# Designing a minibinder against dTTP/UTP pyrophosphatase

A serine stands out in one loop of this target, a small polar residue following a stretch rich in aspartate and glutamate. The target is a dTTP/UTP pyrophosphatase from Gammaproteobacteria, and the binder was a helical protein of 78 residues.

Target sequence: MTLILASASPRRQELLLQIGVSFEVQPADIDETSLAGESPEAYVERLALEKARHIAAKRPGSVVLAADTTVVHNEASGEYVESRILGKPADREEALAMIRMLSGSGHLVQTGIALVDGPGEKVFSQVVTTRVRFRTLALSEIEAYCDTGEGADKAGGYGIQGKGAVLIDGIEGSYSNVVGLPLAETALLLRQANIPIWQ

Starting binder: QSEEERKIFQAFINEVYRRVKKRQGEEAAERFKREAEEVKNEEGLSKEEFIKKIYKLKFGMSYRQLKKAYEKVKEELQ

Predicted starting complex, target first:
Amino acid sequence: MTLILASASPRRQELLLQIGVSFEVQPADIDETSLAGESPEAYVERLALEKARHIAAKRPGSVVLAADTTVVHNEASGEYVESRILGKPADREEALAMIRMLSGSGHLVQTGIALVDGPGEKVFSQVVTTRVRFRTLALSEIEAYCDTGEGADKAGGYGIQGKGAVLIDGIEGSYSNVVGLPLAETALLLRQANIPIWQ
Amino acid sequence: QSEEERKIFQAFINEVYRRVKKRQGEEAAERFKREAEEVKNEEGLSKEEFIKKIYKLKFGMSYRQLKKAYEKVKEELQ
Repeated sequence: MTLILASASPRRQELLLQIGVSFEVQPADIDETSLAGESPEAYVERLALEKARHIAAKRPGSVVLAADTTVVHNEASGEYVESRILGKPADREEALAMIRMLSGSGHLVQTGIALVDGPGEKVFSQVVTTRVRFRTLALSEIEAYCDTGEGADKAGGYGIQGKGAVLIDGIEGSYSNVVGLPLAETALLLRQANIPIWQ
Repeated sequence: QSEEERKIFQAFINEVYRRVKKRQGEEAAERFKREAEEVKNEEGLSKEEFIKKIYKLKFGMSYRQLKKAYEKVKEELQ
């Protein structure tokens, strides 16, 4: 029985290797356009499911694991809260804007994980949320961090694992979720499909 | 923009229109089409500038997804 990780993310691959899981990589190429009025939770769960199902259709009899991660900034505007999905920045200007927005505030990292066990017979999914707090950053720090390039391929324009570690003064929840794959929750899904860990 | 490039721009708009229509409905897709055609009519846009302006219309696709869609459409025309 082959576990397939339907993700090109090097971070997700490294995280699975970290907990001793054997797997093959086959990224899913799907339409990631959001639905009208779709919440961030619904979005990441739907994309994780679509990625897993897309690959499962090509690899019948395999166990497929997929994930999708986003950064959510909730901004209060009087009596209302507006949720903003912060994807991968398109350029330096957007990266600077994202880090400025996150500076001195808390935000959410939300990952949908999905597992398809066999040809559509068993499907599992869930959304894992972690709260991340940035310390207040000087403009020069924001510019210097963005100029490292570390966050260019990451939701929210930052990564917790490397140089971006110094931006964060606390988290509530799963650290590996912020990296890109919530390992405790993922391990439970893998057990449902009889995929060994710690190998 | 060359005539060939304008053809690619239009095909790209048609592809994004199709995706917006599928996920968000006909009304959203028609708004996208109108706004995207205004961007297409701007003179002197490079490929990168065009895709970025389409991205900034914010119809639910990431910049990287839009770049990927552009390349696929370009290959299909060739």

The site comprised that loop, from Asp29 through Ser34 to Ala36, nearby helical residues including Arg46 and Glu50, and a second patch from Lys88 to Glu94. Binding was never measured; every structure and outcome here was computed. Each variant was made from the running best and compared with it.

## Q65R

Q65R, in binder helix 4, was predicted to be severely damaging. Gln65 had rested against the target's Glu32, but with arginine the complex could not be modelled reliably. Opposite charges were evidently not enough, perhaps because the longer side chain fitted poorly.

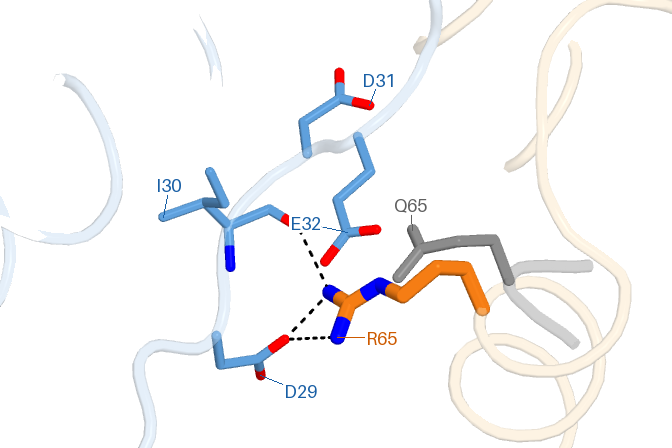
Q65R beside target Asp29 to Glu32, with the old side chain gray, the new one orange and target residues blue. The close-ups each come from a single predicted structure, whose polar contacts are dashed; the text follows the consensus of the predictions, so the two can differ.

## Q24Y and F59Y

Together, Q24Y and F59Y were predicted to be highly damaging. Gln24, in binder helix 1, had hydrogen-bonded to the backbone of target Ser34 and touched Leu35 and Ala36, while the binder's loop residue Phe59 only grazed target Thr33. The variant had no dependable placement, and neither tyrosine could be blamed separately.

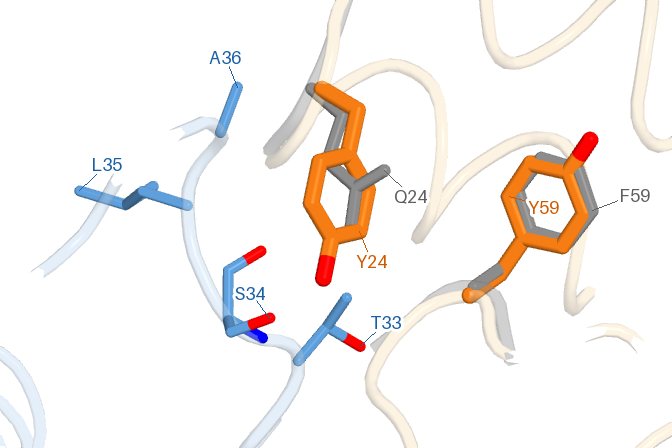
Q24Y and F59Y, overlaid on the earlier pose, near target Thr33 to Ala36.

## R23K

R23K, in helix 1, was predicted to be clearly advantageous and became the running best. Arg23 had formed salt bridges with target Asp31 and Glu50 and a hydrogen bond to the Asp31 backbone. Lysine lost these but lay against Asp31, Thr33 and Leu35, still near the target's positive Arg46. The contacts did not explain the gain, though a slimmer side chain may have fitted better.

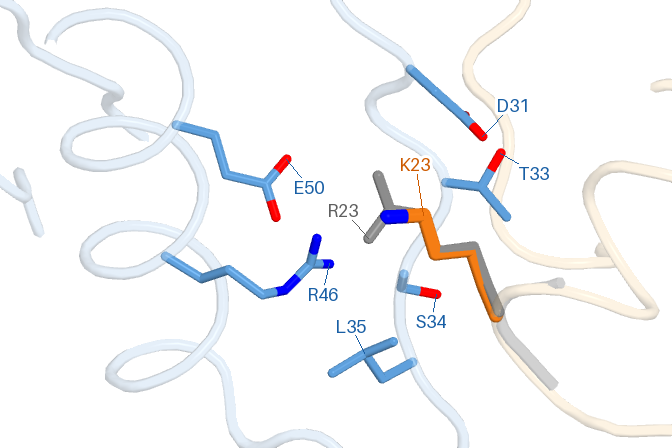
R23K among target Asp31, Thr33, Leu35, Arg46 and Glu50.

## S62P

S62P gave a plainly advantageous prediction and was carried forward. Ser62, in the binder loop before helix 4, had made no lasting contact, whereas proline leaned on target Glu32. Its ring restricts the backbone, so it may also have steadied the loop.

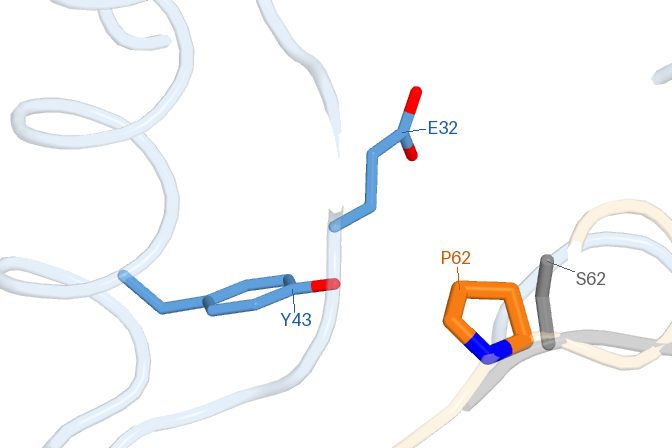
S62P with target Glu32 and Tyr43.

## Y55F and Q65R

Combining Y55F with Q65R was predicted to be severely damaging. Tyr55, in binder helix 3, had touched target Ala90 and hydrogen-bonded to Glu94, a bond that phenylalanine's side chain cannot make. Gln65 by now hydrogen-bonded to the backbone of target Ile30 and Glu32. No reliable complex emerged, but Q65R had already done that alone, leaving the hydroxyl's value unknown.

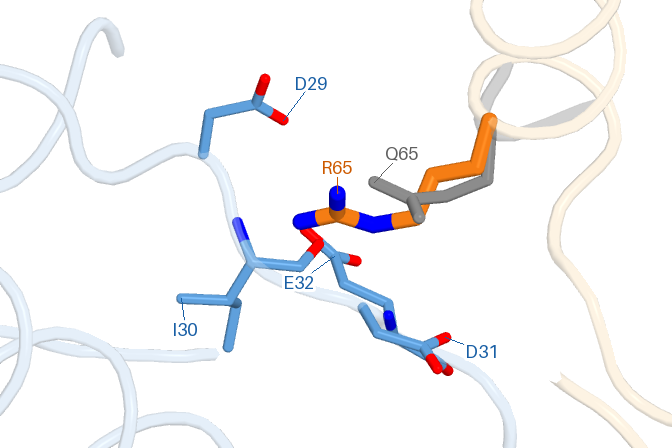
Q65R, overlaid on the earlier pose, beside target Asp29 to Glu32.

## Q65Y

The prediction for Q65Y was plainly damaging. Tyrosine hydrogen-bonded to target Asp31 and touched Glu32, but gave up glutamine's bonds to the backbone. Binder Arg19 also left Asp31, while binder Lys56 gained a salt bridge with target Asp91. The new contacts apparently did not make up for the old.

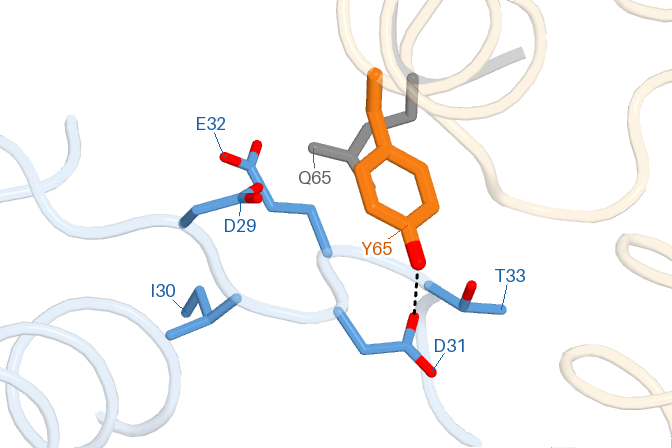
Q65Y beside target Asp29 to Thr33.

## Q24E

Q24E was predicted to be very damaging. Gln24 had hydrogen-bonded to the backbone of target Ser34, and with glutamate the binder could not be placed with confidence. Glutamate has nearly the same shape but lacks the amide hydrogen donor and brings negative charge to an acidic site; either could have mattered.

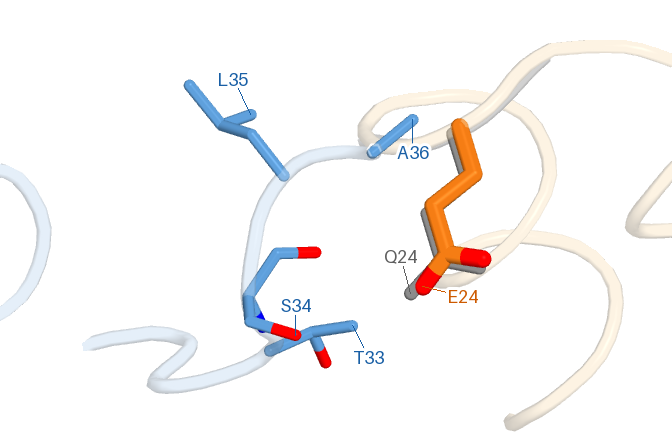
Q24E, overlaid on the earlier pose, near target Thr33 to Ala36.

## R64M

R64M, in helix 4, was predicted to be tolerated, with no real change, and was not retained. Arg64 had sat near the like-charged target Lys88, and methionine made no steady contact. Any repulsion removed was presumably minor.

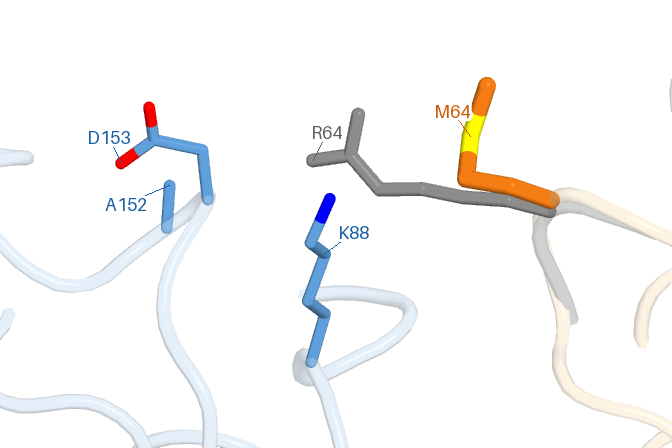
R64M with target Lys88, Ala152 and Asp153.

## K52L and Q65T

The pair K52L and Q65T came out as clearly damaging in the prediction. In helix 3, Leu52 only brushed target Ala90 and Asp91, losing lysine's salt bridge to Asp91. The short Thr65 scarcely reached target Glu32 and lost the backbone bonds. Binder Arg19 gained a salt bridge with target Asp31 as Lys23 lost touch with it. Either replacement could have caused the decline.

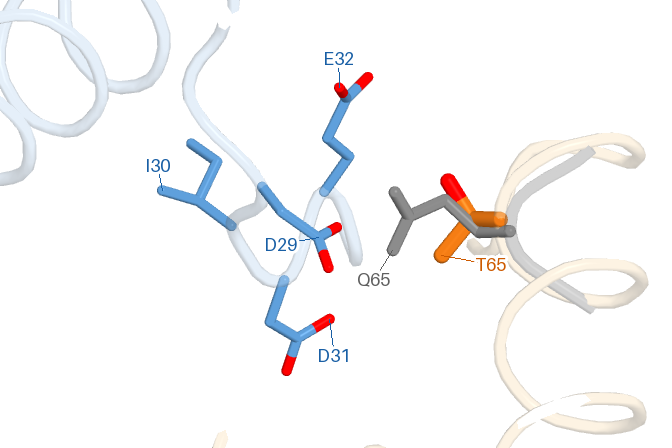
Q65T beside target Asp29 to Glu32.

## G60L and Q65Y

G60L with Q65Y was predicted to be severely damaging. The binder's loop residue Gly60 had bonded backbone to backbone with target Ser34, and Gln65 to the backbone of Ile30 and Glu32. No trustworthy arrangement remained. Since Q65Y alone had done less harm, leucine probably added to it, perhaps by crowding the loop.

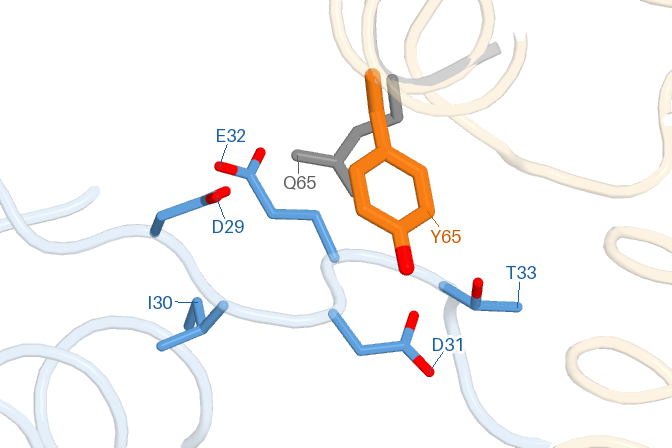
Q65Y beside target Asp29 to Thr33.

## R19Y

R19Y, in helix 1, was tolerated in the prediction, leaving the running best in place. Tyrosine lay against target Asp31 as arginine had, suggesting that charge was dispensable here. Binder Gln65 gained a hydrogen bond to Asp31 while losing its bond to the Ile30 backbone and its packing against Glu32.

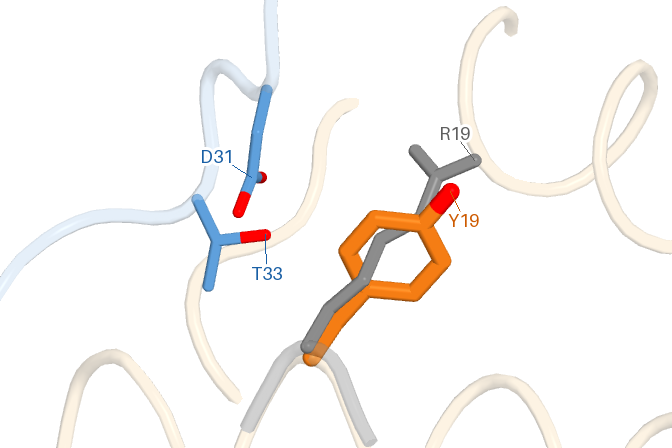
R19Y with target Asp31 and Thr33.

## Q24K and P62V

Introducing Q24K and P62V was predicted to be plainly damaging. Lys24 kept the bond to the backbone of target Ser34 and added one to its side chain, and Val62 still touched Glu32. However, binder Arg19 left target Asp31, and Lys23 lost a salt bridge to Glu50 that was present in the running best. A shifted helix or looser loop may have been responsible, but the replacements were not separated.

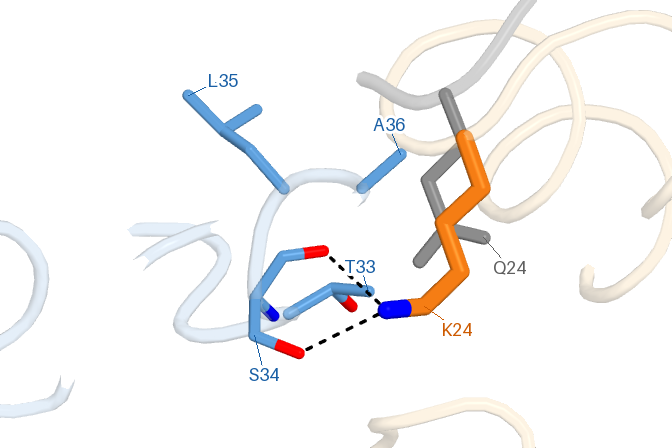
Q24K near target Thr33 to Ala36.

## I54L

I54L, in helix 3, was predicted to be tolerated and essentially neutral, and was not kept. Neither of these similar hydrophobic side chains made lasting contact with the target.

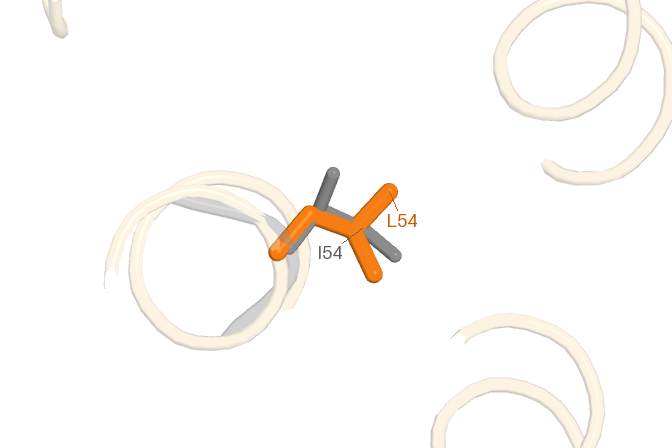
I54L, with no target residue close enough to be drawn.

## G60S

For G60S, the predicted effect was highly damaging. The backbone bond to target Ser34 survived, but binder Lys23 lost its contact with Asp31 and its salt bridge to Glu50. Glycine permits tight approaches and unusual backbone angles, so even a small side chain may have disturbed the fit, consistent with the leucine variant.

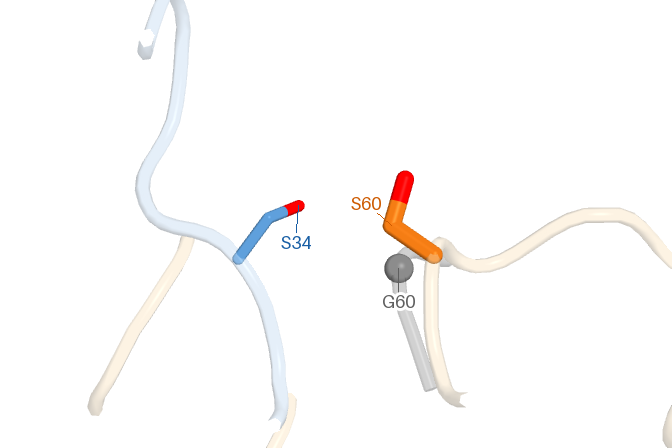
G60S beside target Ser34.

## K56R and L66H

K56R with L66H was predicted to be clearly advantageous, and both were carried forward. In helix 3, Lys56 had made no steady contact, whereas arginine formed a salt bridge with target Asp91. Position 66, in helix 4, had no lasting contact before or after, and binder Lys23 lost its bridge to Glu50. The new bridge was a plausible cause of the gain, although neither replacement was tested alone.

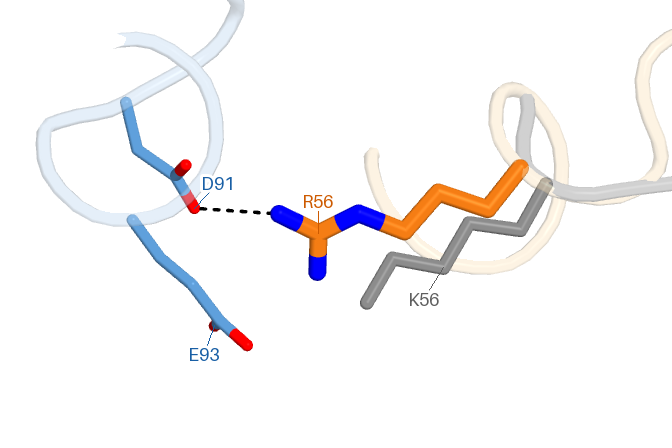
K56R with target Asp91 and Glu93.

## K58R and Y63H

K58R and Y63H together were predicted to be severely damaging. In the binder loop, Arg58 kept lysine's salt bridge with target Glu94, and in helix 4, His63 touched Ala90 as tyrosine had. These contacts did not account for the loss.

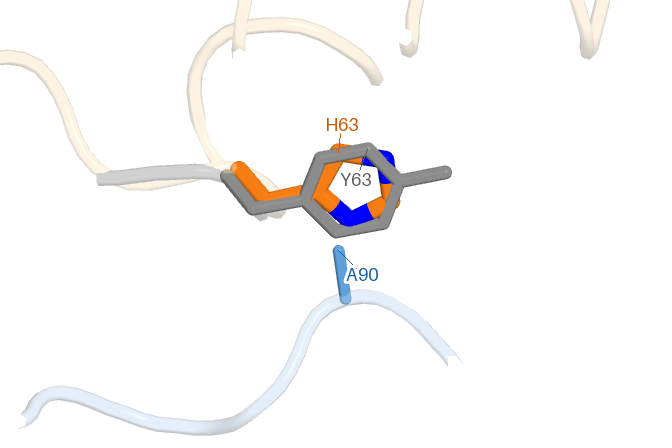
Y63H beside target Ala90.

## The resulting design

The best design carried R23K, K56R, S62P and L66H. It was predicted to be far better than the start, with a confidently modelled interface.

Final binder: QSEEERKIFQAFINEVYRRVKKKQGEEAAERFKREAEEVKNEEGLSKEEFIKKIYRLKFGMPYRQHKKAYEKVKEELQ

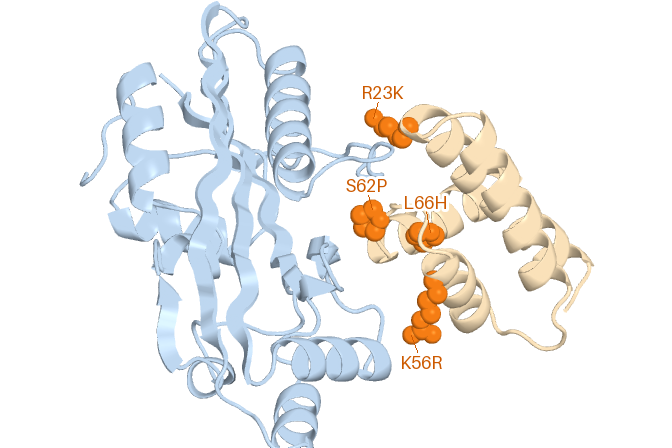
The whole final complex, with the target pale blue, the binder pale orange and side chains that differ from the start as orange spheres.

## What this target wants

The predictions favored a binder that hydrogen-bonded to the backbone of the target's acidic loop. Binder Gln24 and Gly60 met Ser34, while Gln65 met Ile30 and Glu32, and every variant that altered one of these binder residues fared worse. Along the same loop, lysine was preferred to arginine at binder position 23, and proline to serine at 62.

At the second patch, the favored design matched acids with positive side chains: binder Lys52 and Arg56 with target Asp91, and Lys58 with Glu94. Binder Tyr55 and Tyr63 covered target Ala90, though these positions were changed only in pairs. Binder positions 19, 54 and 64 each accepted the replacement tried.

The predictions argued against glutamate at binder position 24, a side chain at 60, and arginine or tyrosine at 65. Even on this acidic surface, added positive charge appeared useful only where it left the fit to the target's backbone intact.